# Editing a minibinder against a BlaI/MecI/CopY family regulator

The target was a BlaI/MecI/CopY family transcriptional regulator from Pseudomonadota, or possibly one domain of it.

Target sequence: MFAEEDRETTARETVQRKVLECLNRFYAIETGMWGDPVSCLMIRTIIKGRIEGRLYDVSSLATYLDLSLATVHRKLKRIEERGYVERRREGRSVRLWPTARVEEILDLNFDQMIETLRRLYKGG

Starting design, 63 residues: MSIYFVLFFEKIEYIAYEFPKQIAEGRASIEDLKKAFRKLLEAAEKYLETGDFEQFKKDLEKI

Structure prediction before any mutation:
């Protein structure tokens, strides 16, 4: 028979493991959409900028993500070539905008993400 | 519309990383964490049924 603090620790660890499993499955789906984890992080951040009405440029994206400008330039070149991000002039700056292709890919995968969460929650 | 999956994803990360910190600091319980997970599922299921983005955003902000 476990002590009460051992049972509480075990229950906490079980919940934490289920949440981490869920998160890892979401990262796997996301990596399937965008490629590598850094690209995923960049695309998510650019989408967040659109949602919040505070579009990023290369410099602010690099600062926000704590990435070198060289890394951001290299990854953005690939992301733009895939058609996921485009540049839009906003006054004197060039801002990053997620394309309609990103929306299409997200639409194709969103149901799978919800179903993944549902299965993991119900399993535990 | 589906660009709002970013908000959903951010809540999953919050539950995975920030919520356990609150529990360790005595500011939340394991039951609170389970409730947050349930609310996330309910918000997502409602959004799949209705397509109501503004309600989805509001539901996620409450978690």
């Amino acid at each position: 028979m476990f002590a009460e603090e051992d049972r509480e620790t075990t229950a906490r660890e079980t919940v934490q493991r289920k949440v981490l499993e869920c998160l890892n499955r979401f990262y796997a789906i996301e990596t399937g959409m965008w490629g590598d984890p850094v690209s995923c992080l960049m695309i998510r951040t650019i989408i967040k900028g659109r949602i919040e009405g505070r579009l990023y440029d290369v410099s602010s994206l690099a600062t926000y993500l704590d990435l070198s400008l060289a890394t951001v330039h290299r990854k953005l070149k690939r992301i733009e070539e895939r058609g996921y991000v485009e540049r839009r002039r906003e006054g004197r700056s060039v801002r990053l905008w997620p394309t309609a292709r990103v929306e299409e890919i997200l639409d194709l995968n969103f149901d799978q993400m919800i179903e993944t969460l549902r299965r993991l929650y119900k399993g535990g | 519309m589906s660009i709002y999956f970013v908000l959903f994803f951010e809540k999953i990360e919050y539950i995975a990383y920030e919520f356990p910190k609150q529990i360790a600091e005595g500011r939340a319980s394991i039951e609170d964490l389970k409730k947050a997970f349930r609310k996330l599922l309910e918000a997502a299921e409602k959004y799949l049924e209705t397509g109501d983005f503004e309600q989805f955003k509001k539901d996620l902000e409450k978690i």

All structures and outcomes here were computed, and none was measured.

The starting design met the target with two helices. On the first, binder Phe5, Phe8, Phe9 and Ile12 covered a hydrophobic surface around target Phe26 and Phe110, while binder Glu10 and Glu13 formed salt bridges with target Lys48 and Arg44. The second lay along target Phe110, Ile114, Leu117 and Tyr121, with binder Glu45 paired to target Arg118. Each step was made on the best design so far, called the parent, and compared with it.

## 1. Ser2 to Phe, Glu10 to Gln

These changes left predicted binding about the same, and the parent stayed. Binder Phe2 traded serine's hydrogen bonds to target Glu103 and Asp107 for packing against a patch including Ile47, Ile51 and Leu106. Binder Gln10 lost the salt bridge to target Lys48, so gains and losses may have cancelled.

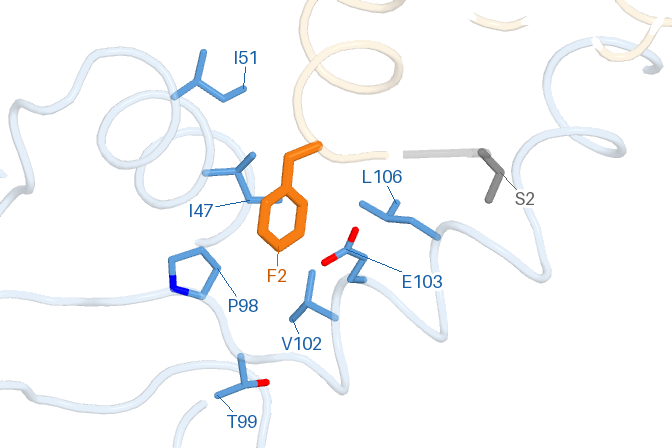
Ser2 to Phe, with the old binder overlaid on the new pose, the old side chain gray, the new one orange, and target residues including Ile47, Ile51 and Leu106 blue. These views use one predicted model apiece and draw its polar contacts as dashes; a bond that most other predictions lack is treated as absent in the text.

## 2. Ser2 to Tyr, Leu41 to Phe, Ala44 to Ile

The calculation disfavored this set, and it was dropped. In the parent, binder Leu41 touched target Leu117, Arg118 and Tyr121, and binder Ala44 touched target Ile114. All three replacements added bulk, but the variant could not be placed reliably, leaving the cause unknown.

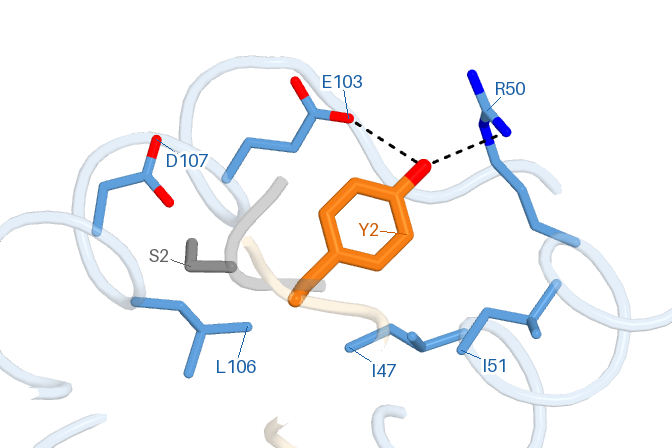
Ser2 to Tyr near target Ile47, Glu103 and Asp107.

## 3. Phe5 to Ala, Ile12 to Leu

This pair was predicted to boost binding and was carried forward. Binder Ala5 kept target Phe110 but gave up Leu106 and Met113, while binder Leu12 stayed on target Phe26 and exchanged Leu23 for Cys22. Binder Tyr17 gained a hydrogen bond to target Tyr27. Removing the ring may have let the helix settle differently, though neither change was tested alone.

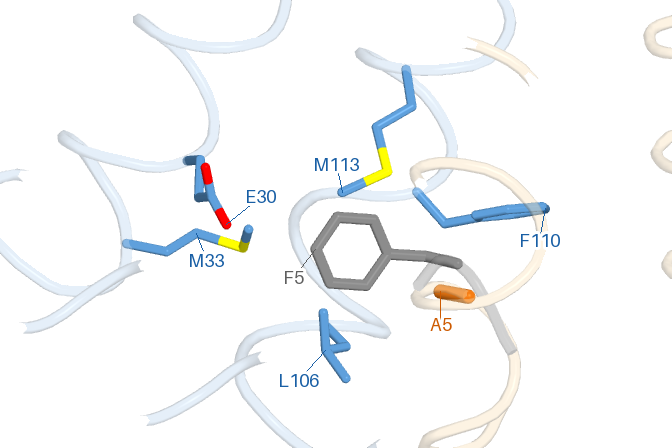
Phe5 to Ala beside target Leu106, Phe110 and Met113.

## 4. Ser2 to Ala, Val6 to Ile

The variant was expected to be a weaker binder and was set aside. The parent's Ser2 had a backbone hydrogen bond to target Asp107, and its Val6 rested against target Arg44 and Ile47. The new pose was too uncertain to explain the loss.

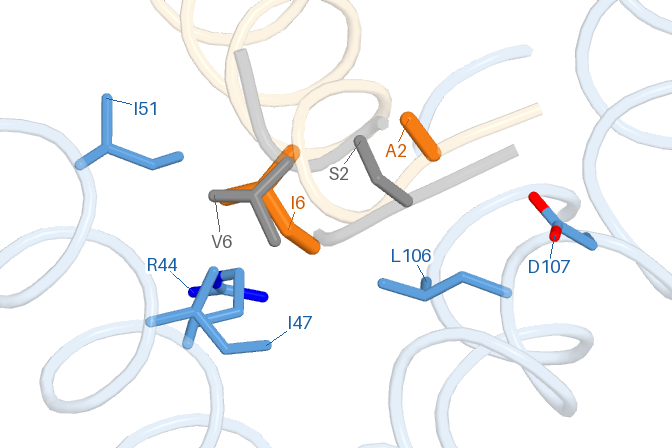
Val6 to Ile and Ser2 to Ala, with target Arg44, Ile47 and Asp107.

## 5. Glu10 to Phe, Arg38 to Lys

The modelled interaction got much weaker, so the parent stood. Phenylalanine could not preserve binder Glu10's salt bridge with target Lys48, whereas lysine kept the charge of binder Arg38, which had touched target Tyr121. No dependable pose emerged, and the bridge alone is a doubtful explanation, since step 1 lost it without a net cost.

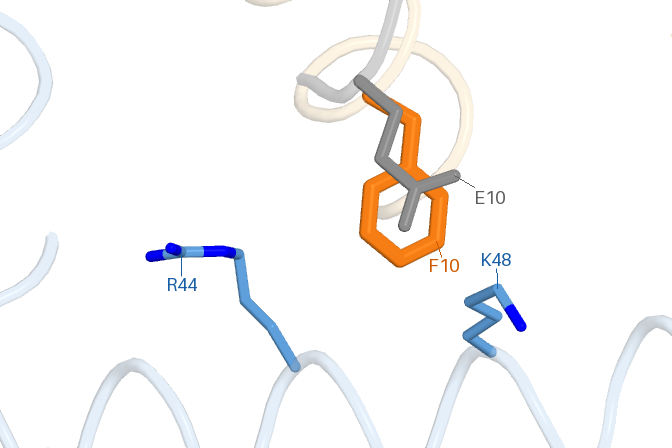
Glu10 to Phe near target Arg44 and Lys48.

## 6. Ala5 to Val, Arg38 to Trp

Together these were predicted to diminish binding, and neither was kept. Binder Ala5 had touched target Phe110, and binder Arg38 target Tyr121. Valine generally suits helices less well than alanine, and tryptophan is bulky, but there was no trustworthy pose in which to check either idea.

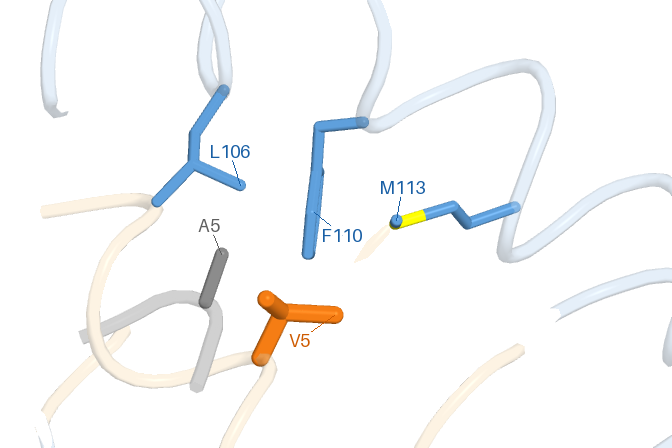
Ala5 to Val, with target Leu106, Phe110 and Met113.

## 7. Tyr17 to Ile, Leu48 to Ala

Favored by the calculation, this design became the parent. Binder Ile17 lost tyrosine's contacts with target Leu23 and Tyr27, and binder Ala48 kept target Phe110 but released Ile114. Both positions shed contacts, so these do not account for the gain.

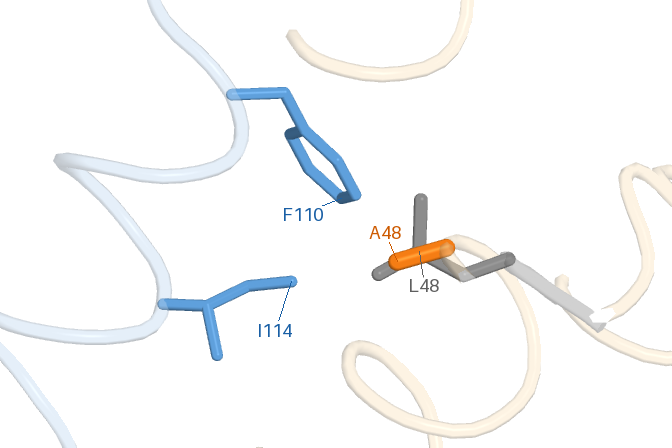
Leu48 to Ala beside target Phe110 and Ile114.

## 8. Ala5 to Tyr, Phe9 to Met

The modelled interaction got stronger, and both changes were kept. Where alanine had touched only target Phe110, binder Tyr5 hydrogen-bonded to target Glu30 and Trp34 and lay against Met33, Arg44, Ile47, Leu106 and Met113. A ring with a polar tip appears well suited to this mixed pocket. Binder Met9 retained target Phe26, Glu30 and Met113 and added Tyr27 and Arg44; its flexibility may have helped accommodate the tyrosine.

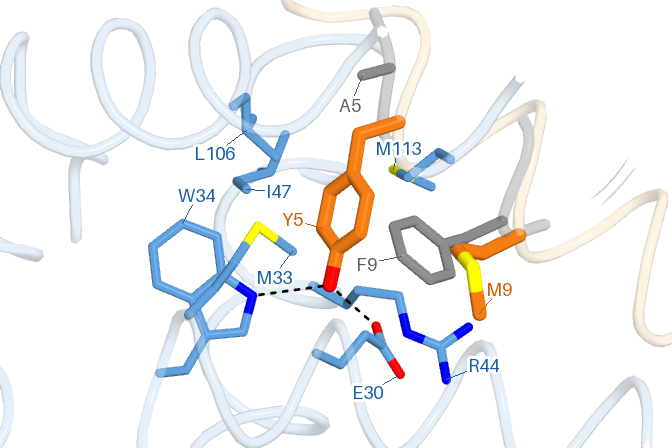
Ala5 to Tyr and Phe9 to Met among target Glu30, Trp34, Arg44 and Met113.

## 9. Phe37 to His, Ala44 to Leu

This variant was expected to be a much weaker binder and was discarded. Binder residue 37 moved from target Cys22 to Val15, and binder Leu44 reached target Leu117 as well as Ile114. The whole pose shifted, with binder Tyr5 losing target Met33. Either the more polar ring or the added bulk could have unsettled the fit.

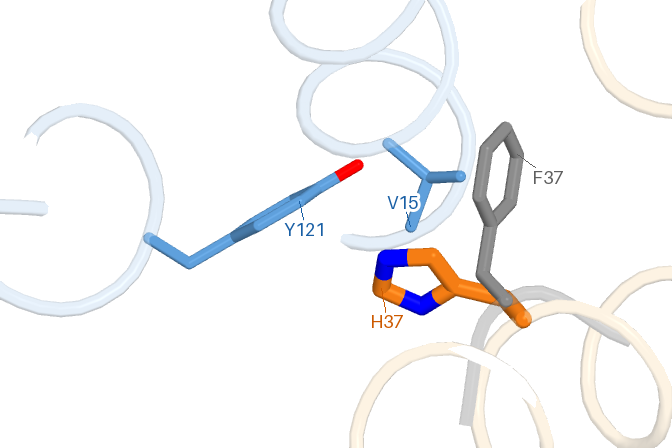
Phe37 to His near target Val15 and Tyr121, with the old binder overlaid on the new pose.

## 10. Tyr5 to Phe, Met9 to Phe

Restoring both starting residues was strongly disfavored, and the parent remained. Without the hydroxyl, binder Phe5 lost the hydrogen bonds to target Glu30 and Trp34 and touched only Phe26 and Met113. Binder Phe9 exchanged target Met113 for Leu23. This supported the value of tyrosine and methionine together, without separating their contributions.

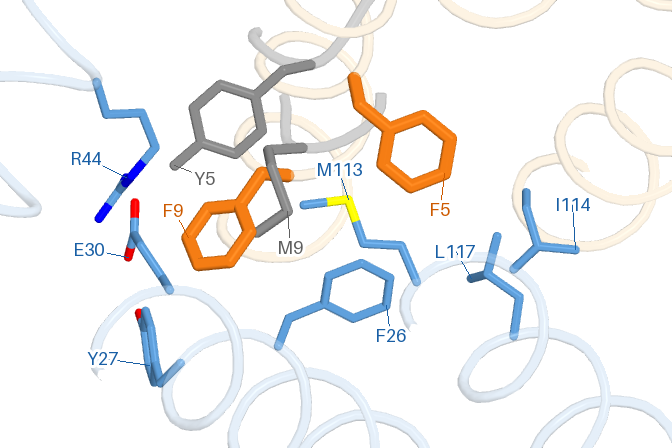
Tyr5 to Phe and Met9 to Phe, with target Phe26, Glu30 and Met113.

## 11. Ile3 to Glu, Arg38 to Lys

These changes were predicted to boost binding and entered the parent. Binder residue 3 still touched target Ile51, and binder residue 38 target Tyr121, so the contacts offered no clear reason. The acceptance of Lys38 here hints that Phe10 was the greater liability in step 5.

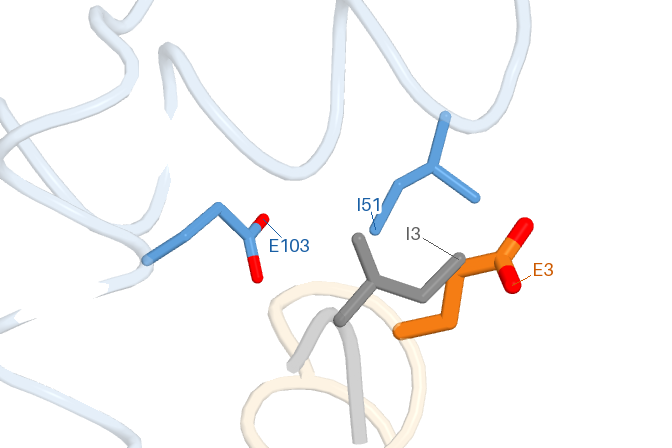
Ile3 to Glu beside target Ile51 and Glu103.

## 12. Phe8 to Tyr, Lys34 to Ser, Phe37 to Asp

Predicted binding diminished sharply, and the set was dropped. Binder Tyr8 kept target Phe26 and Leu117 but lost Met113, while binder Asp37 left target Cys22 and Leu117 for Tyr121. Binder residue 34 only grazed the target in either form. Bringing a hydroxyl and a charge to a hydrophobic surface probably carried a cost, since both prefer contact with water.

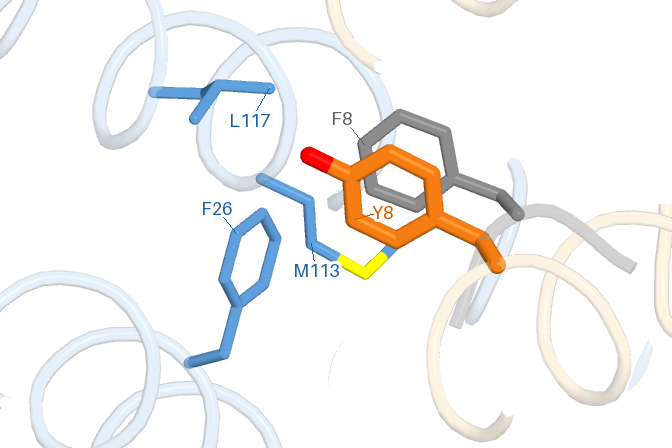
Phe8 to Tyr among target Phe26, Met113 and Leu117.

## 13. Leu12 to Pro, Phe37 to Tyr

The calculation heavily disfavored this pair, leaving the parent in place. Binder Pro12 still touched target Phe26, but proline cannot donate a backbone hydrogen bond and may have strained the first helix. Binder Tyr37 met target Leu120 instead of Cys22 and Leu117.

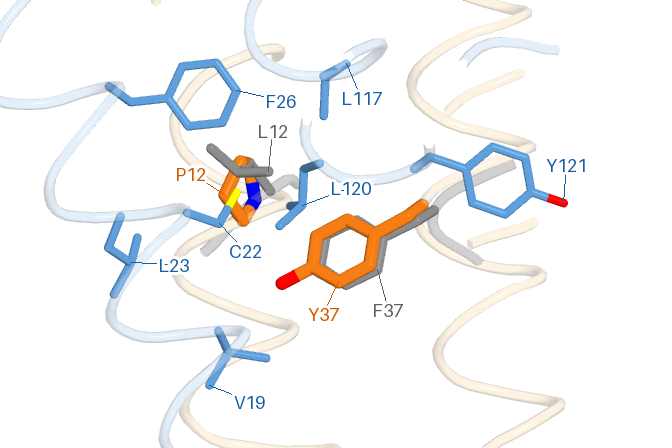
Phe37 to Tyr and Leu12 to Pro, with target Cys22, Phe26, Leu117 and Leu120.

## 14. Met1 to Tyr, Met9 to Glu

The modelled interaction became far weaker, and neither change survived. Binder Glu9 formed a salt bridge with target Arg44, but lost Tyr27 and Met113 and sat close to the negative Glu30. Repulsion and lost packing may have outweighed the bridge. Binder Tyr1 also gave up methionine's contacts with target Leu106 and Phe110.

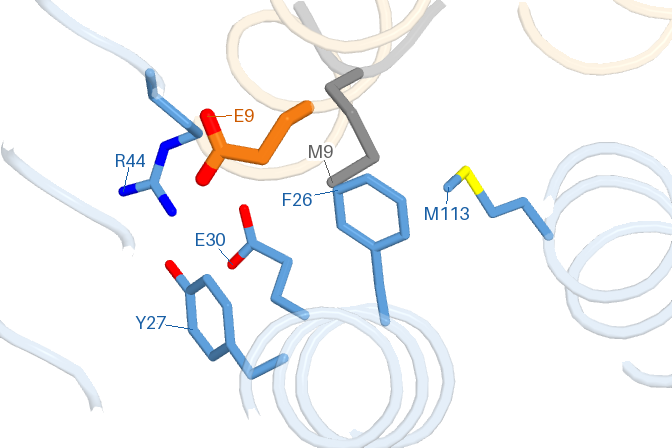
Met9 to Glu near target Phe26, Glu30 and Arg44.

## 15. Leu12 to Lys, Glu45 to Lys

The two lysines were predicted to diminish binding greatly and were not kept. Binder Lys12 touched target Leu23 and Leu117 in addition to Phe26, probably burying a charge among nonpolar groups. Reversing the charge at binder position 45 removed the salt bridge with target Arg118.

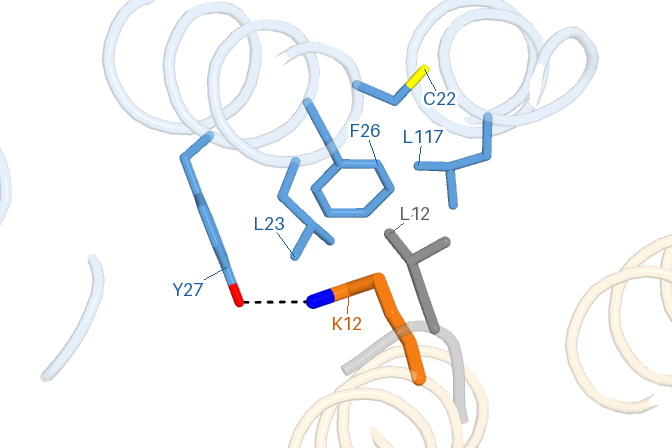
Leu12 to Lys among target Leu23, Phe26 and Leu117.

## 16. Leu40 to Pro, Ala44 to Ile

A much weaker binder was expected from this pair, so the parent stayed. Binder Pro40 lost leucine's contact with target Leu117 and may have distorted the second helix. Binder Ile44 added target Phe110 to Ile114, but binder Phe8 and Met9 both came away from target Met113.

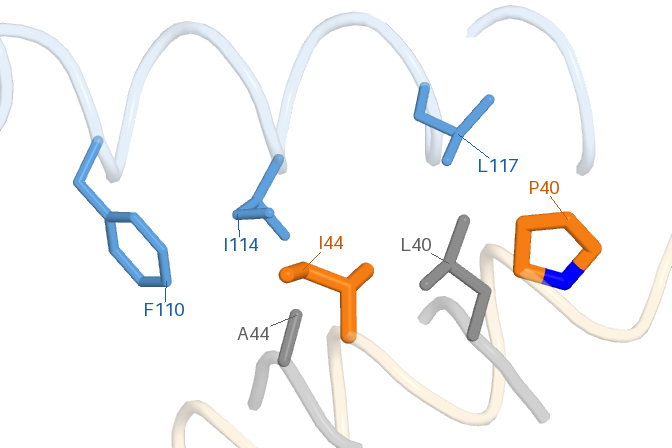
Ala44 to Ile and Leu40 to Pro beside target Phe110, Ile114 and Leu117.

## 17. Met9 to His, Pro20 to Phe

This combination was disfavored by the calculation and set aside. Binder His9 kept target Phe26 and hydrogen-bonded to Arg44, but lost Tyr27, Glu30 and Met113. Binder Phe20 extended proline's contact with target Val19 to Gln16 and Leu20, apparently without making up the difference.

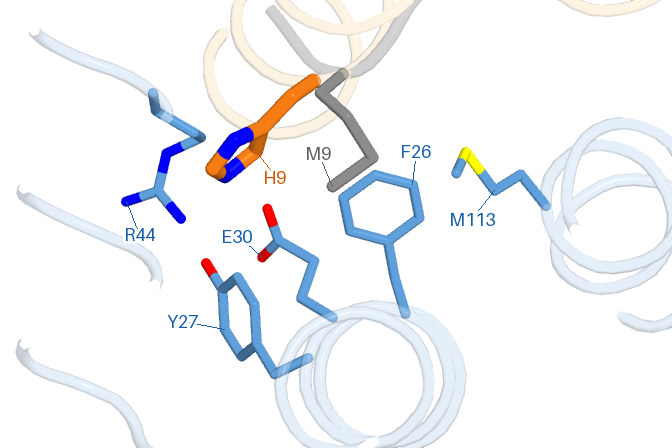
Met9 to His, with target Phe26, Tyr27, Glu30 and Arg44.

## 18. Leu12 to Tyr, Pro20 to Leu, Ala44 to Trp

This design was expected to be a stronger binder, and all three changes were kept. Binder Tyr12 reached beyond target Phe26 to Cys22, Leu23, Leu117 and Leu120, and hydrogen-bonded to the backbone of target Val19. Binder Leu20 added target Gln16 to Val19, and binder Trp44 added target Phe110 to Ile114. Fuller coverage of the hydrophobic surface plausibly helped, though no single change can take the credit.

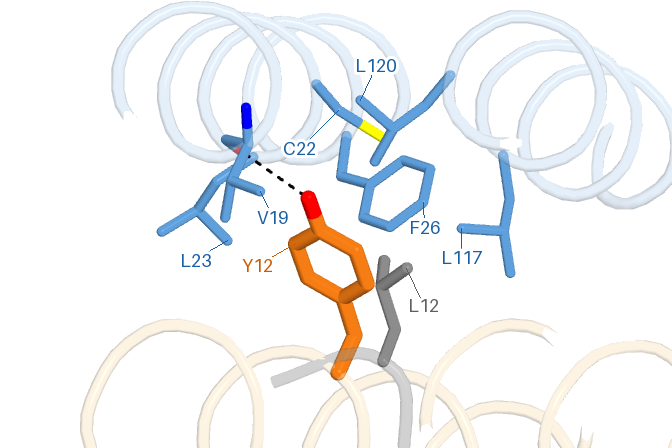
Leu12 to Tyr among target Val19, Cys22, Phe26 and Leu120.

## The final design and what the target wants

Step 18 gave the best design overall, predicted to bind far more strongly than the start and with a confidently modelled interface. It carried Glu3, Tyr5, Met9, Tyr12, Ile17, Leu20, Lys38, Trp44 and Ala48.

Final sequence: MSEYYVLFMEKYEYIAIEFLKQIAEGRASIEDLKKAFKKLLEAWEKYAETGDFEQFKKDLEKI

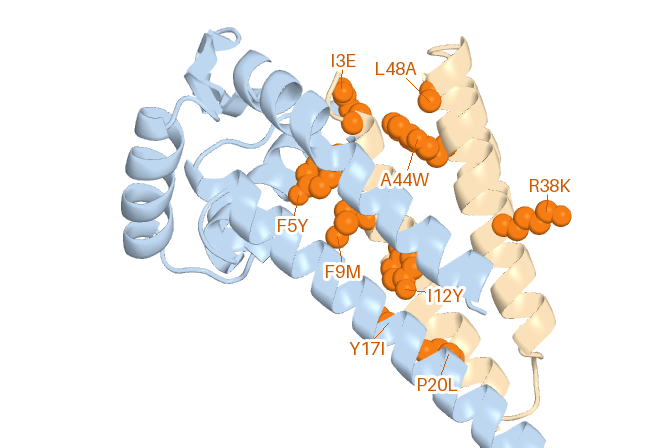
The final complex, with the target pale blue, the binder pale orange and side chains that differ from the start as orange spheres.

The predictions favor a hydrophobic core whose polar groups have partners. On the binder's first helix, that means Tyr5 bonding to target Glu30 and Trp34, Phe8 and a flexible, uncharged Met9 against target Phe26, and Tyr12 reaching the backbone of target Val19. On the second, binder Phe37, Leu40, Leu41 and Trp44 provide nonpolar cover for target Phe110, Ile114 and Leu117. Around this core, binder glutamates 3, 10, 13 and 45 pair with target Arg50, Lys48, Arg44 and Arg118, respectively.

The calculations disfavored designs with charges at binder positions 9, 12 or 37, polar rings at 8, 9 or 37, prolines at 12 or 40, or lysine at 45. Because changes always came in groups, each of these preferences remains an inference.